# Nanobody designs against UPF0145 protein C270_03980

Target, UPF0145 protein C270_03980: MKIVTTETISDRNITEIKEAIFSEQVLSVNVVKDAISGIKGIFGGKSNSYSEEYAKGRELAINDLQKEAEKIGANAIVGTVVDYNQFVNSDIMLIIVTASGTAVSVQ

Starting nanobody (both chains are numbered sequentially): QVQLVESGGGVVQAGGSLRLSCAASGSTFGIKNMAWYRQAPGNVRRLVAAIVTQNGYSNYEDSVRGRFTISRDNAENTVSLQMNSLKPEDTAIYYCNVIQVNLRRNEMRESWGQGTQVTVSS

Co-folded model of the target and the binder:
Amino acid sequence: MKIVTTETISDRNITEIKEAIFSEQVLSVNVVKDAISGIKGIFGGKSNSYSEEYAKGRELAINDLQKEAEKIGANAIVGTVVDYNQFVNSDIMLIIVTASGTAVSVQ
Amino acid sequence: QVQLVESGGGVVQAGGSLRLSCAASGSTFGIKNMAWYRQAPGNVRRLVAAIVTQNGYSNYEDSVRGRFTISRDNAENTVSLQMNSLKPEDTAIYYCNVIQVNLRRNEMRESWGQGTQVTVSS
């Protein structure tokens, strides 16, 4: 399935606009108090543990959009947006990834 | 406000099993994570296990991995902790915890139960 951030697909025609579709994925990271207090925040420039979680959340949220589009007979998604939010207590960081787009039929 | 009601604590011999349950009621919108913590006498409250309500992803403290299982029932807003092969070191007050998120307001709220005693005798 073609999934794009643009409103159109330049080599195809939209034959039907079906509906707006949305997805949410929640990831939980256990953080040790010492890791929260500075080591990952100060020394973790590109930390693979956090970068990987954000990328996984995006992947899962996009896959859920594709499943929603397929349920309604769409073959493409246009206008795709992904947003990231994080919430932290002393033990857990929640990463919440939301995605949206317009499910369409293209030829 | 979310109200949390814990149950299932008690006294058990080492090697035994208990199942804790926690039901959330009231303003339960946006519960994203449910957890069990425990506090042994003279110690700080520490995370035991947590579960993401959306997809069931769960995490465990190393000392309980393989012995404890966290599970949730989203229809009942209930989290449970199955505790097997209990040891005297598991003696503690166990607390239910929930995290609610309101994405539109960019707000997080954490709520705690009053705790249930688990005592493991040798």

Every structure and binding outcome here is a computed prediction, and none has been measured.

## Design 1

The first substitution is E to M at position 107, in the binder's CDR3. The interaction with the target is predicted to be preserved. Both side chains only graze target F87, which may explain why removing the charge matters little. The starting nanobody remains the template, the best design so far.

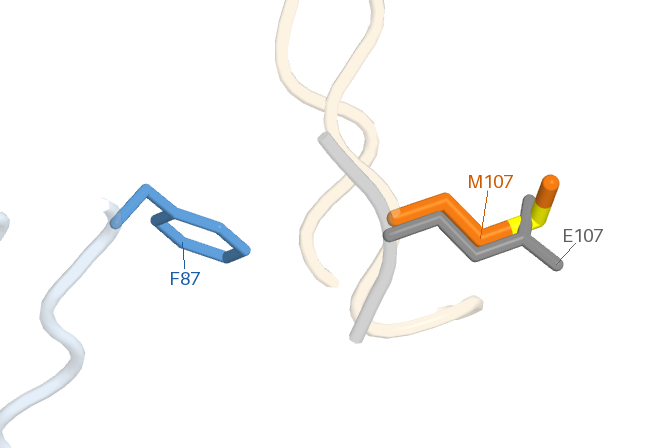
E to M at position 107 beside target F87, with the old side chain gray, the new one orange and target residues blue. The close-ups each come from a single predicted structure, whose polar contacts are dashed; a bond that most other predictions lack is treated as absent in the text.

## Design 2

With N to L at position 33 (CDR1), A to G at 50 (CDR2) and E to S at 107, the target is expected to find the binder a looser partner. L33 adds target I92 to the existing L94 contact, G50 gives up a faint touch on I92, and S107 still grazes F87. Binder N59 gains a hydrogen bond to target S28, but binder Y37 loses one to D91 and V52 leaves S28. These losses may outweigh the gains, and the template stands.

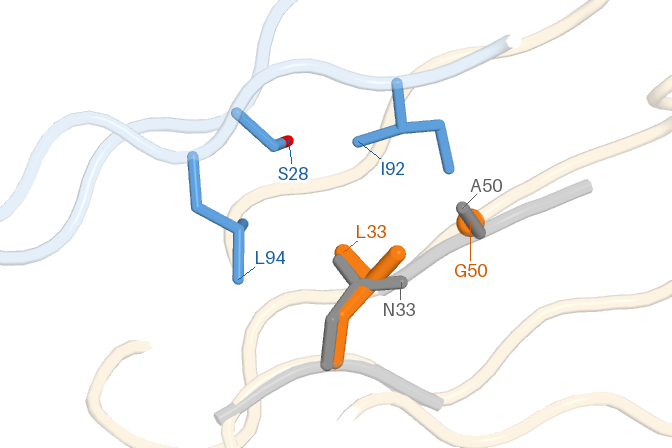
N to L at 33 and A to G at 50, with target S28, I92 and L94.

## Design 3

I to M at position 99, in CDR3, gives what is predicted to be a better binder. Isoleucine packs against target L94, while the longer, flexible methionine also reaches I92, probably covering more hydrophobic surface. Binder N59 gains a hydrogen bond to target S28, and M108 loses contact with target V88. This becomes the template.

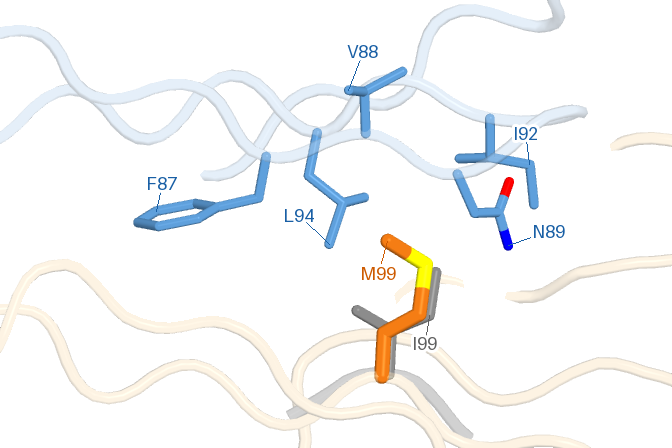
I to M at 99, with target residues including I92 and L94.

## Design 4

In the variant with Q to I at position 54 (CDR2) and E to N at 110 (CDR3), the modelled interaction is strengthened. Q54's hydrogen bonds to the backbone of target E24 and V26 give way to packing on the same residues, suggesting that this strand accepts a nonpolar neighbor. N110 keeps the hydrogen bond to target N89. Binder M99 and M108 now pack on N89 and Y57 on target L60, although Y37 loses a hydrogen bond to N89. Both substitutions enter the template, their contributions unseparated.

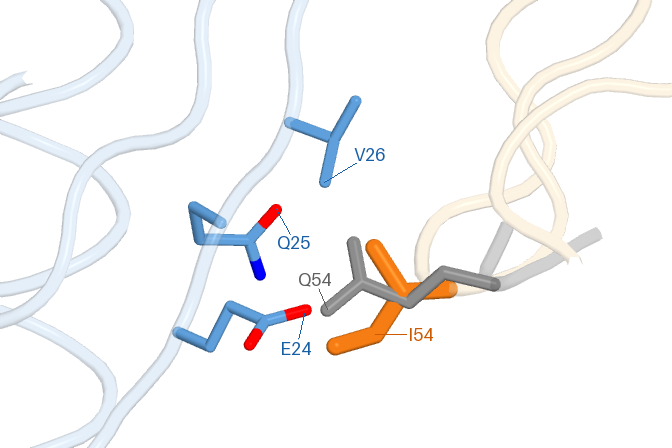
Q to I at 54, with target E24, Q25 and V26.

## Design 5

If M to Q at position 108 is engineered into CDR3, the target is predicted to hold the binder more loosely. Glutamine keeps the contact with target F87 and hydrogen-bonds to the V88 backbone, but stops packing on N89. Binder M99 also shifts from N89 to F87. The new bond may not repay the lost packing here, so the template stays.

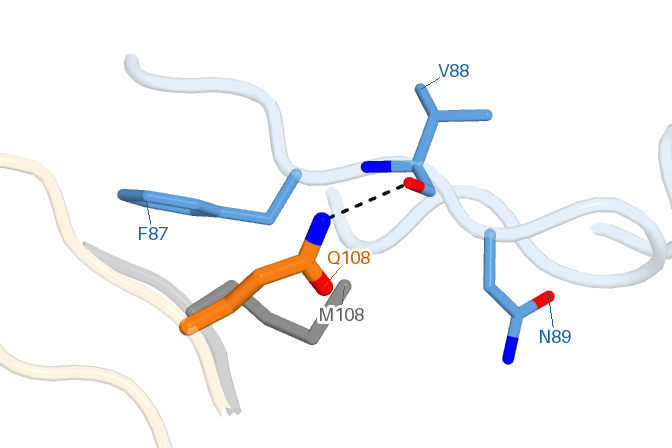
M to Q at 108, with target F87, V88 and N89.

## Design 6

V to L at position 101 and M to Y at 108, both in CDR3, yield a far worse binder by prediction. In the template, V101 sits on target F87 and I96, and M108 on F87 and N89. The variant has no reliable docked structure, so crowding around F87 by two larger side chains is only a guess. Neither is kept.

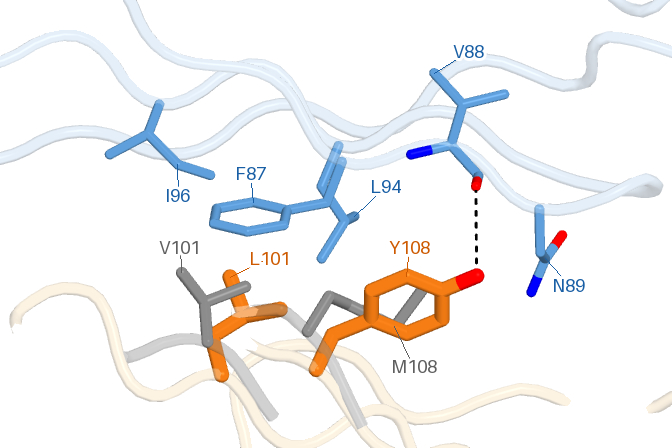
V to L at 101 and M to Y at 108, with target F87, N89 and I96.

## Design 7

Combining M to I at position 99, V to M at 101 and N to E at 110 greatly weakens the computed interaction. No dependable binding arrangement emerges. I99 and E110 both occur in the starting nanobody, so suspicion falls on M101, which may be too long for valine's place on target F87 and I96. The template is unchanged.

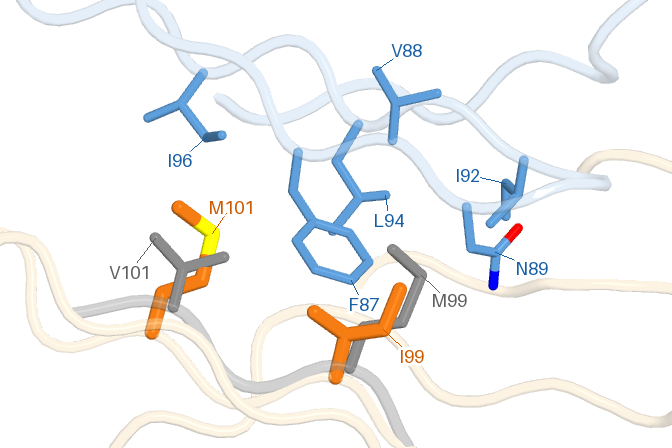
M to I at 99 and V to M at 101, with target F87, I92, L94 and I96.

## Design 8

Given K to M at position 32 (CDR1) and I to V at 54, the target is expected to find a much looser partner. Binder K32's salt bridge to target E24 disappears, and the uncharged methionine packs on I96 instead. The shorter V54 retains target V26 but no longer reaches E24. Losing both contacts with E24 plausibly explains the drop, and both substitutions are discarded.

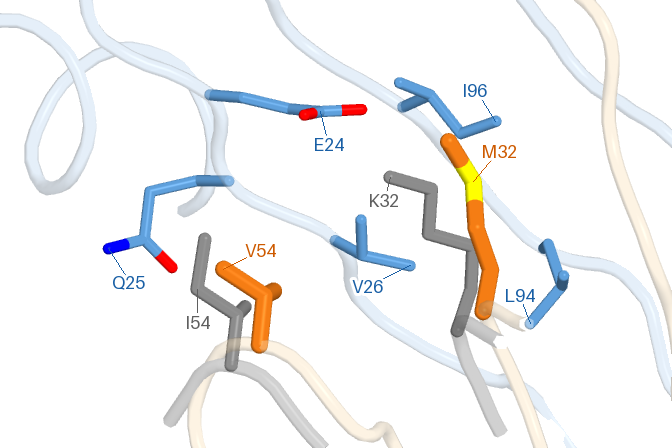
K to M at 32 and I to V at 54, with target E24, V26 and I96.

## Design 9

K to R at position 32, N to D at 33 and V to L at 101 make a far poorer predicted binder, with no trustworthy pose. Arginine retains the charge that pairs with target E24, but aspartate puts a charge where N33 meets hydrophobic target L94, and leucine again enlarges position 101. The cause cannot be isolated, and the template stays.

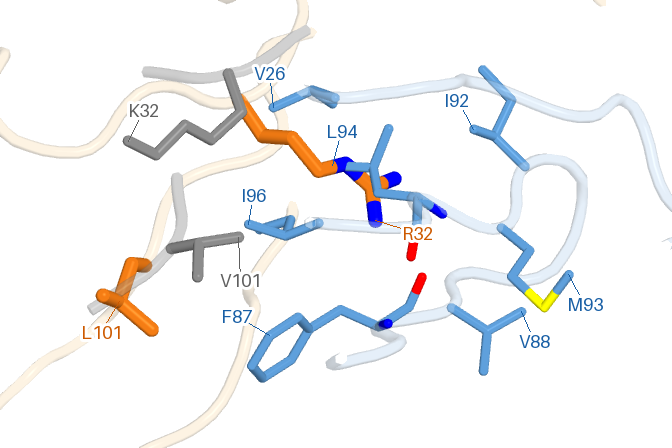
K to R at 32 and V to L at 101, laid onto the template's pose, with target V26, F87 and I96.

## Design 10

With N to Y at position 33, I to F at 54 and M to V at 99, the modelled interaction is much weaker. The binder cannot be placed with confidence. Aromatic rings may be too bulky against target L94 and V26, while valine may fall short of methionine's reach to N89 and I92. None is carried forward.

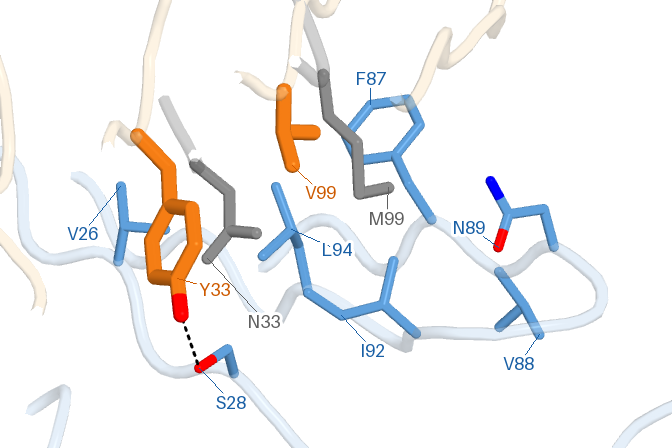
N to Y at 33 and M to V at 99, with target N89, I92 and L94.

## Design 11

If F to E at position 29 (CDR1), S to T at 58 (CDR2) and M to Q at 108 are introduced, the target is predicted to find a tighter partner. Q108 again packs on target F87 and bonds to the V88 backbone. In the binder framework, R46 gains a salt bridge to target D91 and packing on V32, while Y37 meets target S90. Since Q108 alone scores worse in design 5, positions 29 and 58 presumably matter, but neither steadily touches the target and the contacts do not show how they act. All three join the template.

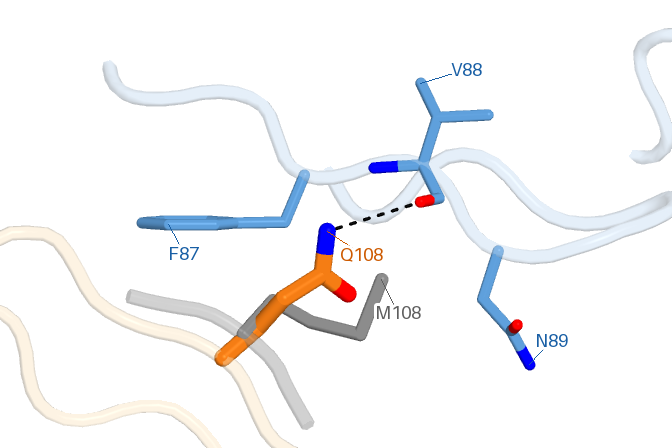
M to Q at 108, with target F87, V88 and N89.

## Design 12

M to I at position 99, Q to M at 108 and N to E at 110 restore the starting CDR3 and give a worse predicted binder. I99 keeps only target L94, losing F87, N89 and I92. M108 packs on target V88 instead of bonding to its backbone, and E110 still bonds to N89. The recent framework contacts of R46 and Y37 also vanish, which may contribute. The template holds.

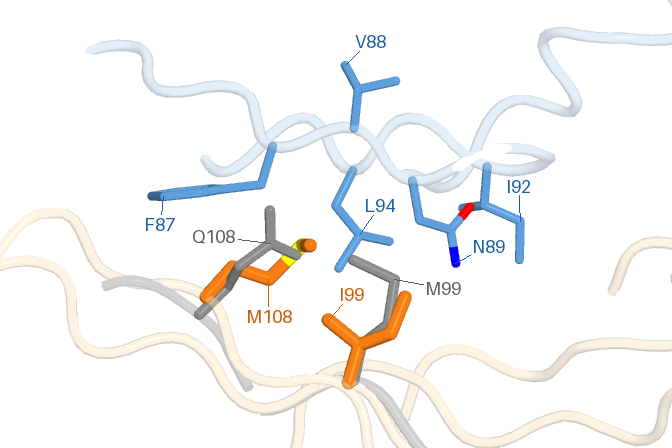
M to I at 99 and Q to M at 108, with target F87, V88, I92 and L94.

## Design 13

In the variant with Y to L at position 57 (CDR2), M to I at 99 and N to E at 110, the computed interaction is strengthened. L57 only brushes target L27 and L60, where tyrosine packs on both and on K56. This time I99 holds target N89, I92 and L94, and E110 hydrogen-bonds to S90. Binder N33 gains a bond to target S28, and Y37 gains I92 packing and a bond to the D91 backbone, while Q108 loses its V88 bond.

Design 12 shares two of these substitutions, so their value appears to depend on L57, Q108 or both. The smaller residue at 57 may let the binder settle differently. This becomes the template.

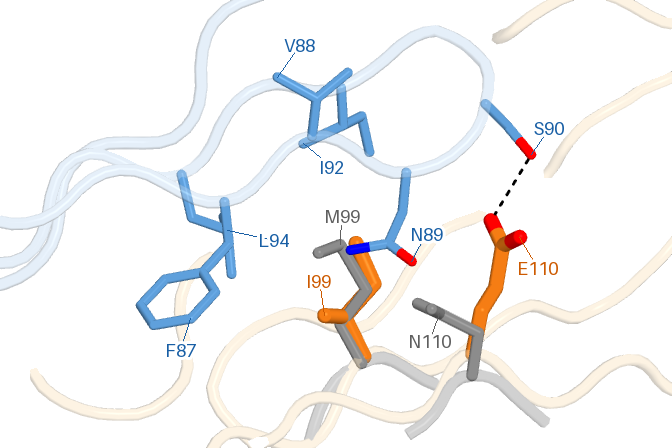
M to I at 99 and N to E at 110, with target N89, S90, I92 and L94.

## Design 14

With E to L at position 110, the target is expected to find the binder a looser partner. Leucine packs on target N89 but cannot hydrogen-bond to S90. Binder Y37 also loses its S90 and I92 packing and its D91 backbone bond, though Q108 regains the V88 bond. This polar loop seems to prefer a polar partner, and E110 stays.

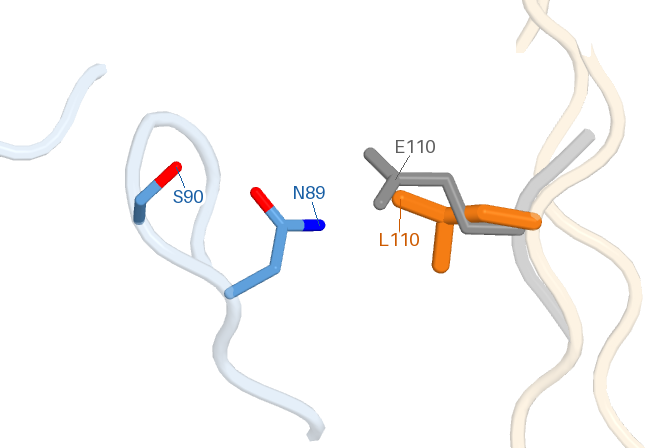
E to L at 110, with target N89 and S90.

## Design 15

V to P at position 101 and L to T at 103, both in CDR3, produce a far worse predicted binder without a credible pose. Both original residues cover target F87 and I96, and L103 also reaches N85. Proline may distort the loop, and threonine offers less nonpolar surface. The template is retained.

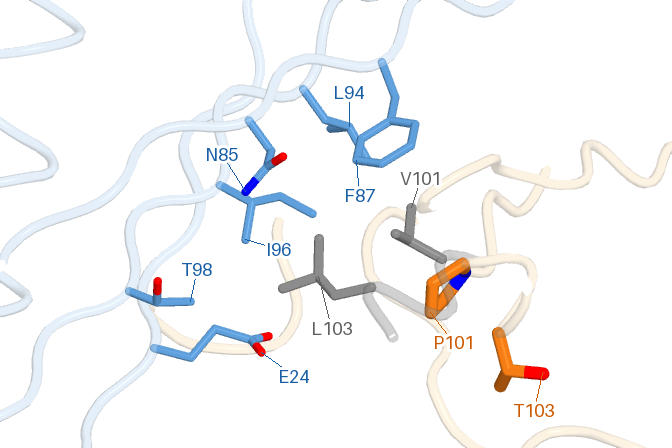
V to P at 101 and L to T at 103, laid onto the template's pose, with target N85, F87 and I96.

## Design 16

With V to Y at position 101, Q to L at 108 and E to H at 110, the modelled interaction is greatly weakened. Y101 still contacts target F87 and I96. L108 keeps F87 but loses glutamine's hydrogen bond to N89, and H110 bonds to N89 instead of S90. Binder Y37 loses its bond to the target D91 backbone, I99 leaves N89 and L103 leaves N85, perhaps because the bulky ring displaces the loop. None is adopted.

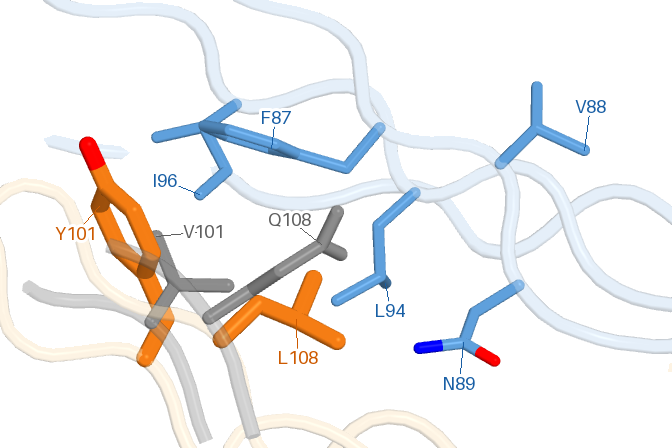
V to Y at 101 and Q to L at 108, with target F87, N89 and I96.

## The best design

Design 13 is the best overall: QVQLVESGGGVVQAGGSLRLSCAASGSTEGIKNMAWYRQAPGNVRRLVAAIVTINGLTNYEDSVRGRFTISRDNAENTVSLQMNSLKPEDTAIYYCNVIQVNLRRNEQRESWGQGTQVTVSS

Its interface is confidently modelled, and it is predicted to bind far better than the starting nanobody. It differs by E29, I54, L57, T58 and Q108, with positions 99 and 110 back at their original residues.

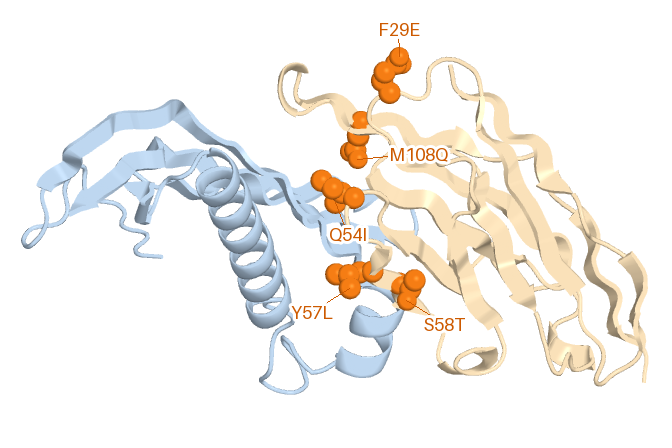
The final complex, with the target pale blue, the binder pale orange and side chains that differ from the start as orange spheres.

## What the target wants

The predictions favor aliphatic CDR3 side chains over the target's hydrophobic strand residues: V101 and L103 on F87 and I96, and isoleucine or methionine at 99 on I92 and L94, depending on context. Every design replacing V101 fares far worse, although each also carries other substitutions.

Around this patch, the models favor binder K32 pairing with target E24, I54 packing on V26, and N33 bonding to S28. Target residues 89 to 91 suit polar partners: binder E110, Q108 in the final context, and framework Y37 and R46.

The predictions argue against a larger residue or proline at 101 and leucine at 110. Less certainly, they disfavor removing the charge at 32 or placing aromatics at 33 and 54.